Q: What is the target?

A: A ribosomal subunit interface protein from Planctomycetaceae, possibly just one domain of it.

Q: Here is its sequence: MRVLCDIDKTLPTLVRPVAEQKTASKLDRFAESVEEVHVMVKDLNGPKGGIDTECQIRVRLRNMPPVIVQQRSESIGKALYNALERASRNVARSIEKQTQRLHGANRRLPRTA

And the starting 84-residue minibinder: HKEIIKLLEKLEKEVKKRKPNKKEILKILQQLLKYLEKYKDSKFYKKFIEILSVFLENIDAEEFSDEVRKKFINKIRKLKKELQ

Co-folded model of the target and the binder:
Amino acid sequence: MRVLCDIDKTLPTLVRPVAEQKTASKLDRFAESVEEVHVMVKDLNGPKGGIDTECQIRVRLRNMPPVIVQQRSESIGKALYNALERASRNVARSIEKQTQRLHGANRRLPRTA
Amino acid sequence: HKEIIKLLEKLEKEVKKRKPNKKEILKILQQLLKYLEKYKDSKFYKKFIEILSVFLENIDAEEFSDEVRKKFINKIRKLKKELQ
């Protein structure tokens, strides 16, 4: 599983190792199905008051459509955390759907209901 | 290990101050990252990332709350114990 992080240069340099490690830790259980994870963290505010951070995560999956999520927060950590939670849930759903099509689709699918 | 523990002790001392110098904390964290980045698969690195996360969550605050300070110190001490 390859993790690529693009961190806005206006954000602290320490964001990259946090993004890399949290992404790897959260998605490692799916490593057999995940080819690449691209994490993008942007600072939306610039000269405005307040913190407004956007985290986009694109998960490229083997033999499945990619999972793409976006999360916005005042906190860098919350944007990253929430984006990873959603990405993890969506990846799990995609794998479960594929598993059901390959292994159990003809046992429990109602044809007459 | 001795250099990492020394930096963690310096970090803990700075976090305990009433008005921690965040530029000094950032400098210490960057030095720790240099030593720990070659061990990215280790429990040491994961515990260090937890420390970084606490700092980044509170980077814009003028002061650390008592709750944040305790969280910081607890995570620093856990990493020190792991290294000893």

Where do they meet?

A: The binder's second and third helices face a helical stretch of the target, around Leu14, Pro17 and Val18. All structures and binding effects here come from computation, not measurement. Replacements are in the binder; three-letter names mean target residues unless marked otherwise. Each mutant builds on the baseline, the best design so far.

Q: Take leucine 26 to methionine, leucine 29 to tryptophan and leucine 52 to isoleucine. All three leucines touch Leu14, and 52 also Val18. Is this mutant a stronger predicted binder?

A: No, weaker. Those contacts persist and methionine adds Pro12, but binder Gln30 loses Leu14. Bulky tryptophan may disturb the local fit.

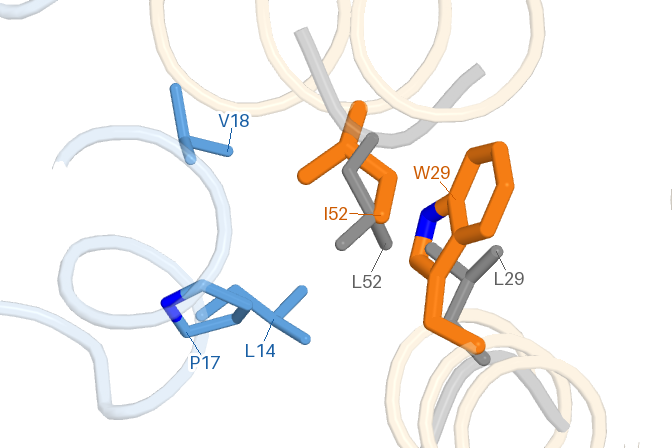
Leucine 52 to isoleucine and leucine 29 to tryptophan near Leu14 and Val18, with old side chains gray, new ones orange and target residues blue. The close-ups each come from a single predicted structure, whose polar contacts are dashed; some don't hold up in repeat predictions, and the text doesn't count them.

Q: Consider glutamine 30 to glutamate, serine 53 to glutamate and isoleucine 73 to threonine. Glutamine hydrogen-bonds to Thr13 and touches Leu14, serine grazes Val18 and Lys22, and isoleucine has no steady partner. Worth keeping?

A: Yes, predicted binding improves, making this the baseline. Position 30 keeps only Thr13, while binder Phe55 gains Leu14. Glutamate 53 reaches Val18 and forms a salt bridge with Lys22, a plausible source of the gain.

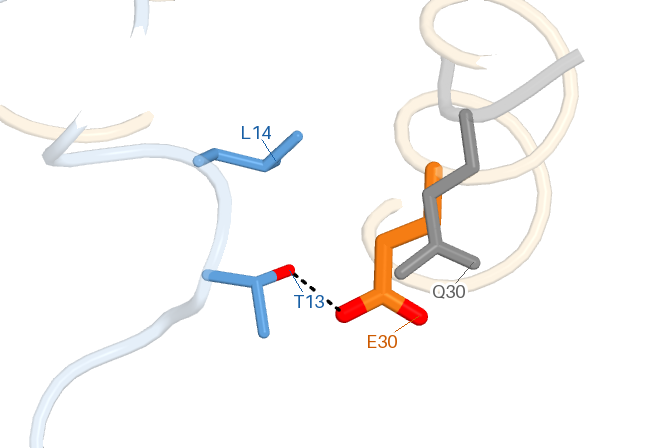
Glutamine 30 to glutamate beside Thr13 and Leu14.

Q: Next come tyrosine 45 to tryptophan, lysine 46 to methionine, leucine 52 to tyrosine and glutamate 53 to leucine. The first two skim Gln21, leucine covers Leu14 and Val18, and glutamate pairs with Lys22. Bad news?

A: Yes, predicted binding suffers greatly, and no reliable complex emerges. Lost charge pairing and added bulk could both contribute.

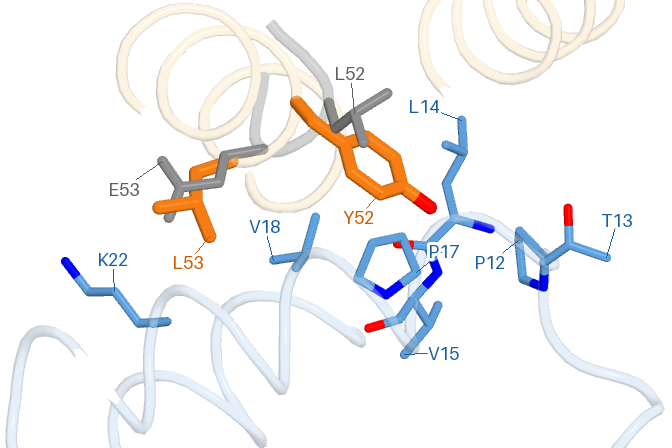
Leucine 52 to tyrosine and glutamate 53 to leucine near Leu14, Val18 and Lys22.

Q: Do tyrosine 45 to leucine and leucine 56 to methionine reduce affinity? Tyrosine brushes Pro17 and Gln21; leucine nestles against Pro12, Val15 and Val18.

A: Yes, predicted affinity drops sharply, leaving the binder's placement uncertain. That nonpolar patch may prefer leucine's branched shape.

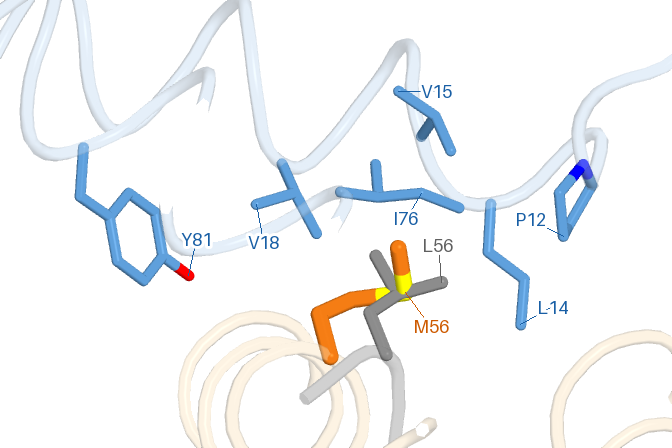
Leucine 56 to methionine near Pro12, Val15 and Val18.

Q: Glutamate 30 bonds to Thr13, leucine 33 touches Pro17, and lysine 78 has no lasting contact. Do glutamate 30 to glutamine, leucine 33 to tyrosine and lysine 78 to alanine cost anything?

A: No, predicted binding holds, and the baseline stays. Glutamine trades Thr13 for Leu14, tyrosine spans Leu14 and Pro17, and binder Phe55 loses Leu14. These shifts may cancel.

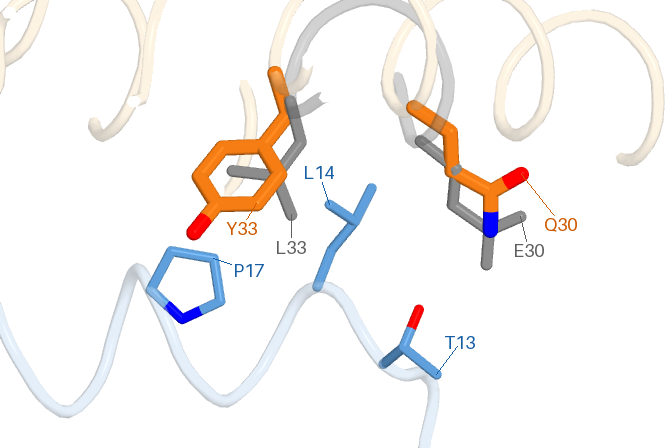
Leucine 33 to tyrosine and glutamate 30 to glutamine near Thr13, Leu14 and Pro17.

Q: Now glutamate 57 to lysine, aspartate 60 to histidine and lysine 70 to arginine. Glutamate grazes Ser75, aspartate touches Ile51, and lysine has no steady partner. A stronger binder?

A: Yes, predicted stronger, so it becomes the baseline. Lysine 57 makes a backbone hydrogen bond to Ser75 and lies against Gly77 and Tyr81; histidine keeps Ile51. Binder Leu56 loses Pro12 but bonds backbone to backbone with Gly77. Engaging this second patch probably helps.

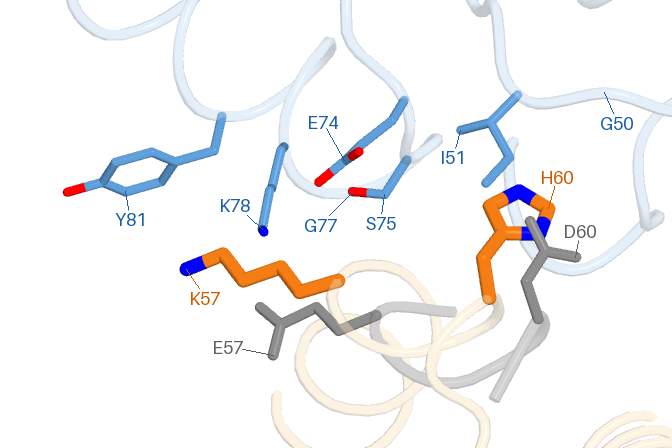
Glutamate 57 to lysine and aspartate 60 to histidine near Ile51, Ser75, Gly77 and Tyr81.

Q: Would leucine 33 to valine, glutamate 53 to aspartate and phenylalanine 55 to valine be worth adopting? Leucine meets Leu14 and Pro17, glutamate Lys22, and phenylalanine Leu14.

A: No, predicted binding declines steeply. Aspartate keeps the salt bridge and hydrogen-bonds to Tyr81, but both valines retreat from Leu14. Binder Leu56 shifts onto Leu14, losing Val15 and Gly77. The shorter side chains seem to loosen the fit.

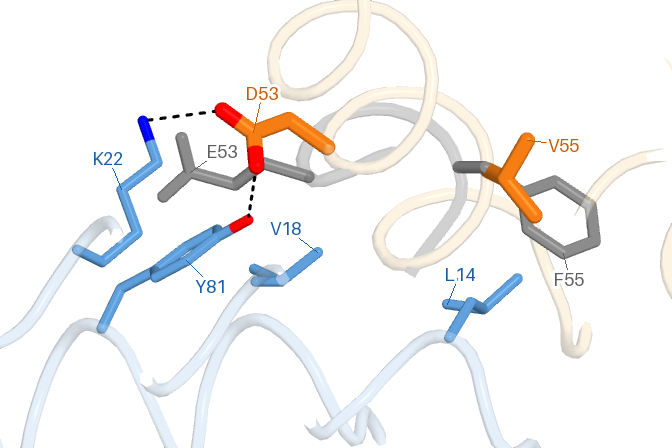
Glutamate 53 to aspartate and phenylalanine 55 to valine near Leu14, Lys22 and Tyr81.

Q: Leucine 56 contacts Val15, Val18 and Gly77; lysine 57 contacts Ser75, Gly77 and Tyr81. Are leucine 56 to serine and lysine 57 to serine bad news?

A: Yes, modelled binding suffers badly. Serine 56 only brushes Val15 and Ile76, and serine 57 hydrogen-bonds to Gly77's backbone. Binder Ile59 gains Pro12, but the small serines likely leave nonpolar surface uncovered.

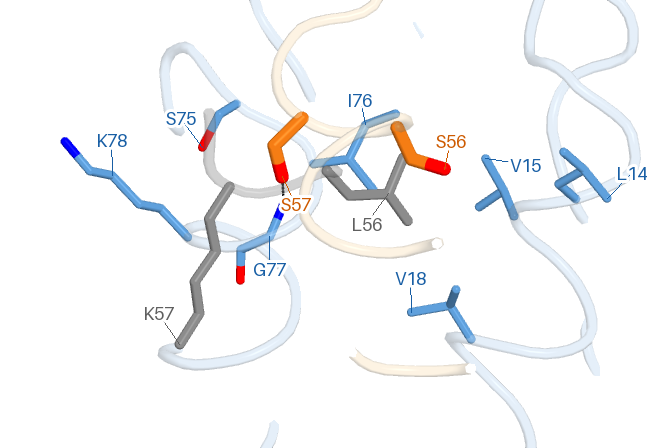
Leucine 56 to serine and lysine 57 to serine near Val15, Val18 and Gly77.

Q: Take tyrosine 45 to tryptophan, glutamate 53 to methionine, leucine 56 to tyrosine and isoleucine 59 to glutamine. Positions 45 and 59 skim the target, 53 pairs with Lys22, and 56 covers Val15 and Val18. Does affinity fall?

A: Yes, computed affinity plunges, with no dependable arrangement. Methionine cannot form the salt bridge, and tyrosine may crowd the valines.

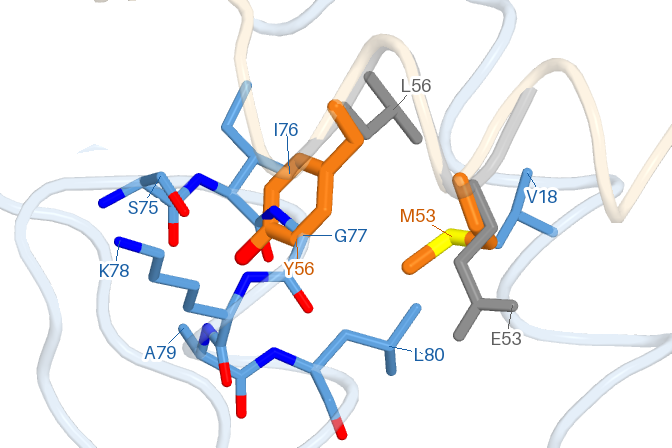
Leucine 56 to tyrosine and glutamate 53 to methionine, overlaid on the baseline's pose near Val18 and Gly77.

Q: Is there a cost to glutamate 30 to proline, leucine 33 to phenylalanine and phenylalanine 55 to leucine? All three touch Leu14, and 33 also Pro17.

A: Yes, much predicted binding is lost. Positions 30 and 33 keep their contacts, but 55 disengages. Proline lacks a backbone amide hydrogen and may distort the second helix.

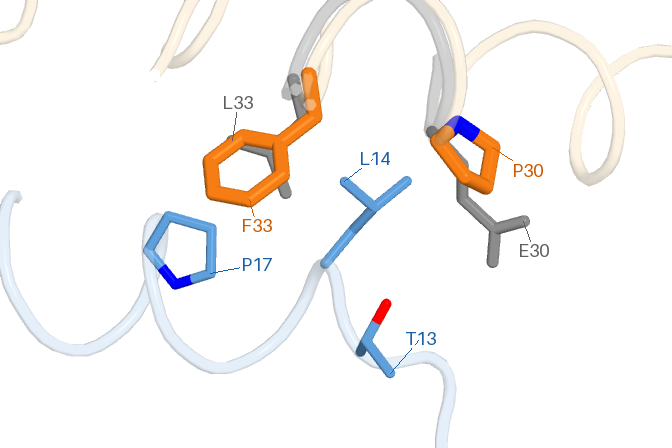
Leucine 33 to phenylalanine and glutamate 30 to proline near Leu14 and Pro17.

Q: Next are tyrosine 35 to arginine, leucine 56 to tyrosine and lysine 57 to glutamate. Position 35 has no steady contact, 56 covers the valines, and 57 meets Ser75, Gly77 and Tyr81. Is this mutant stronger?

A: No, it is predicted far weaker, without a trustworthy pose. Crowding at 56 is again plausible, and glutamate gives up lysine's long reach.

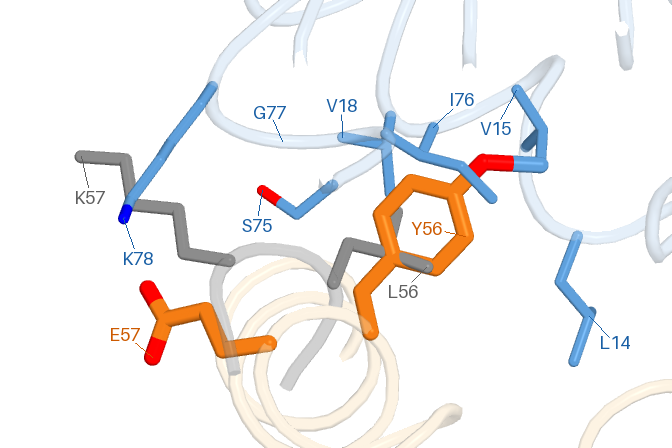
Leucine 56 to tyrosine and lysine 57 to glutamate near Val15, Val18 and Gly77.

Q: Would leucine 33 to tyrosine and lysine 57 to isoleucine be worth keeping? Leucine touches Leu14 and Pro17; lysine meets Ser75, Gly77 and Tyr81.

A: Not especially; predicted binding barely changes. Tyrosine keeps both contacts, though binder Leu29 and Phe55 lose Leu14. Isoleucine swaps Tyr81 for Lys78 and retains the rest, suggesting that 57 needs no positive charge.

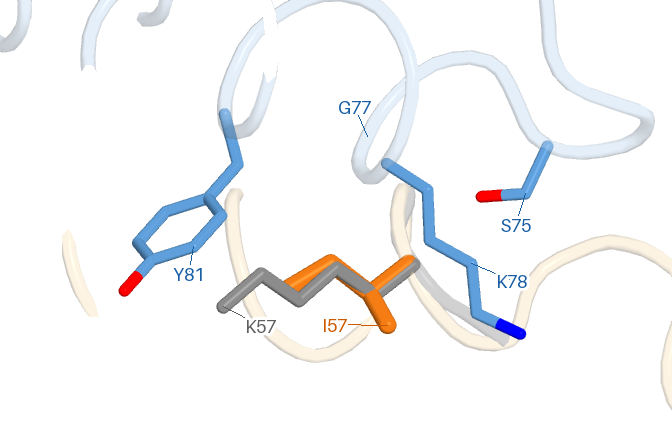
Lysine 57 to isoleucine near Ser75, Gly77, Lys78 and Tyr81.

Q: Are leucine 29 to phenylalanine, leucine 33 to glutamate and lysine 46 to serine bad news? Both leucines touch Leu14, 33 also Pro17, and lysine skims Gln21.

A: Yes, predicted binding suffers heavily. Position 33 loses Pro17, and binder Leu26 and Phe55 lose Leu14. A charged group probably suits this nonpolar surface poorly.

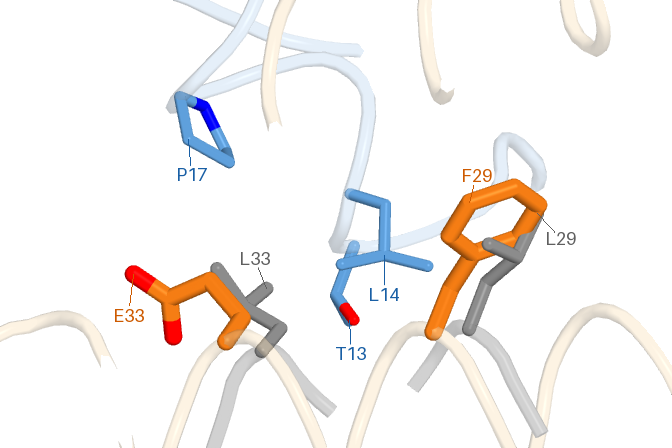
Leucine 33 to glutamate and leucine 29 to phenylalanine near Leu14 and Pro17.

Q: Do tyrosine 45 to histidine, glutamate 53 to serine and leucine 56 to asparagine reduce affinity? Tyrosine brushes Pro17 and Gln21, glutamate pairs with Lys22, and leucine covers the valines.

A: Yes, predicted affinity falls greatly, and the docking is uncertain. Losing both charge pairing and hydrophobic cover is a likely cause.

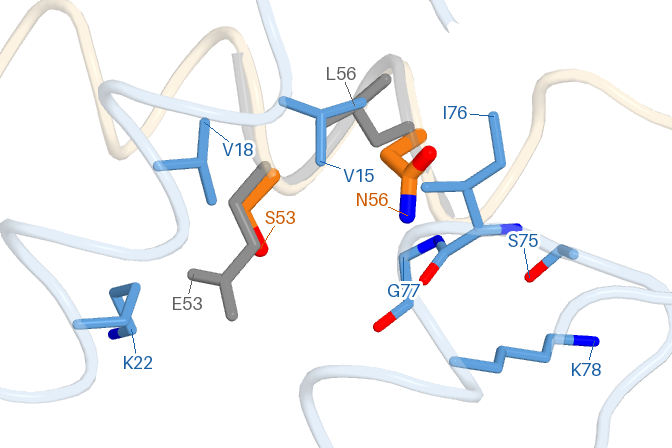
Leucine 56 to asparagine and glutamate 53 to serine, overlaid on the baseline's pose near Val15, Val18 and Lys22.

Q: Consider lysine 19 to arginine, leucine 33 to tyrosine, glutamate 50 to aspartate and leucine 52 to isoleucine. Only the leucines make steady contact: both with Leu14, 33 with Pro17, and 52 with Val18. Any cost?

A: No, it gains predicted binding and becomes the baseline. Those contacts persist, aspartate adds a salt bridge to Lys22, and binder His60 hydrogen-bonds to Glu74's backbone, while binder Phe55 loses Leu14. The added bridge may explain the gain.

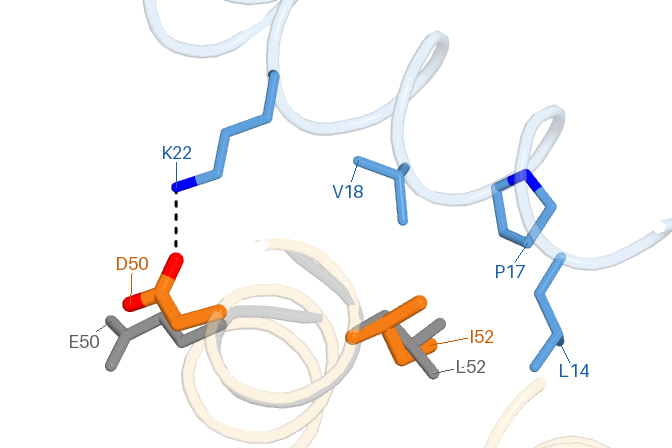
Leucine 52 to isoleucine and glutamate 50 to aspartate near Leu14, Val18 and Lys22.

Q: Do histidine 1 to methionine and isoleucine 59 to methionine make a stronger binder? Histidine has no steady partner; isoleucine grazes Pro12 and Ile76.

A: Yes, stronger by prediction, and both are carried forward. Methionine 59 settles against Pro12, perhaps through its longer reach. Binder His60 now rests on Glu74 without the hydrogen bond.

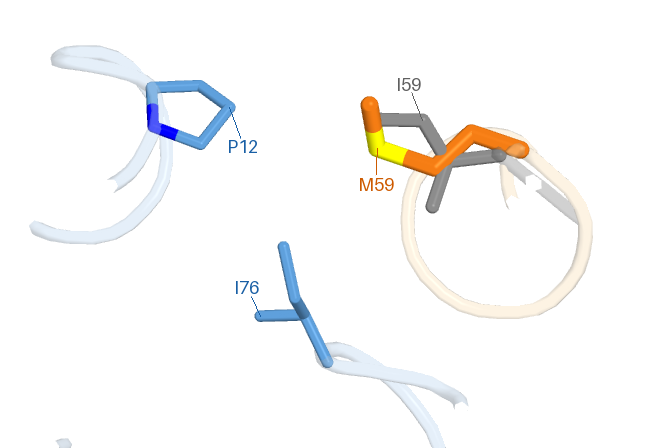
Isoleucine 59 to methionine near Pro12 and Ile76.

Q: Would isoleucine 49 to threonine, isoleucine 52 to tyrosine and lysine 57 to tryptophan be worth adopting? Position 49 touches Pro17, Val18 and Gln21; 52, Leu14 and Val18; and 57, Ser75, Gly77, Lys78 and Tyr81.

A: No, predicted binding declines sharply. Threonine loses Pro17, and binder Leu56 loses a backbone hydrogen bond to Ser75. Both aromatics keep the old contacts, so contacts only partly explain the drop.

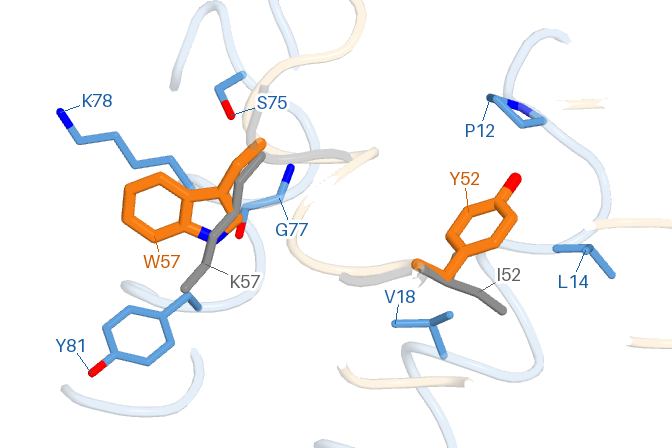
Lysine 57 to tryptophan and isoleucine 52 to tyrosine near Leu14, Val18 and Tyr81.

Q: Are lysine 46 to serine and lysine 57 to isoleucine bad news? The first skims Gln21; the second meets Ser75, Gly77, Lys78 and Tyr81.

A: No, the prediction is neutral, and the baseline stays. Isoleucine loses only Tyr81; binder Tyr45 gains Gln21 while binder Met59 loses Pro12. Neither lysine's charge appears essential.

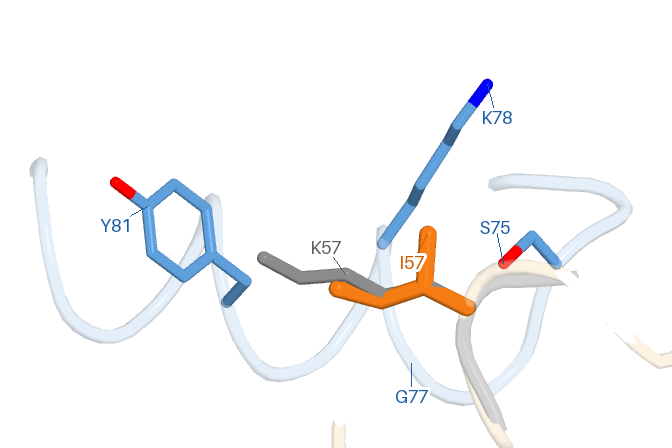
Lysine 57 to isoleucine near Ser75, Gly77, Lys78 and Tyr81.

Q: Which design is best overall?

A: The baseline that gained methionines 1 and 59, predicted to bind far better than the start, with a confidently modelled interface.

Its sequence: MKEIIKLLEKLEKEVKKRRPNKKEILKILEQLYKYLEKYKDSKFYKKFIDIIEVFLKNMHAEEFSDEVRRKFTNKIRKLKKELQ

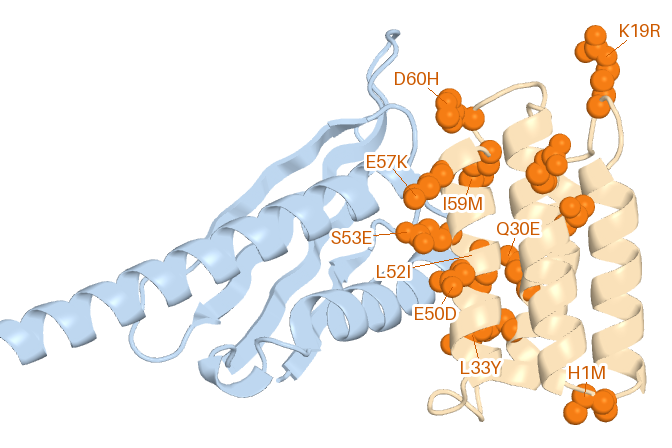
The final complex, with the target pale blue, the binder pale orange and side chains changed from the start as orange spheres.

Q: What does this target want from a binder?

A: The predictions favor nonpolar cover with acids alongside. On the binder, that means leucine or tyrosine at 33 over Leu14 and Pro17, isoleucine at 49 and leucine or isoleucine at 52 against Val18, and leucine at 56 over Val15 and Val18. Aspartate 50 and glutamate 53 pair with Lys22, lysine or isoleucine at 57 lies against Gly77, and methionine 59 reaches Pro12.

Replacements came in groups, so individual blame is inferred. Still, the predictions argue against proline at 30, charge at 33, aromatics at 29 or 52, and giving up glutamate 53 or leucine 56.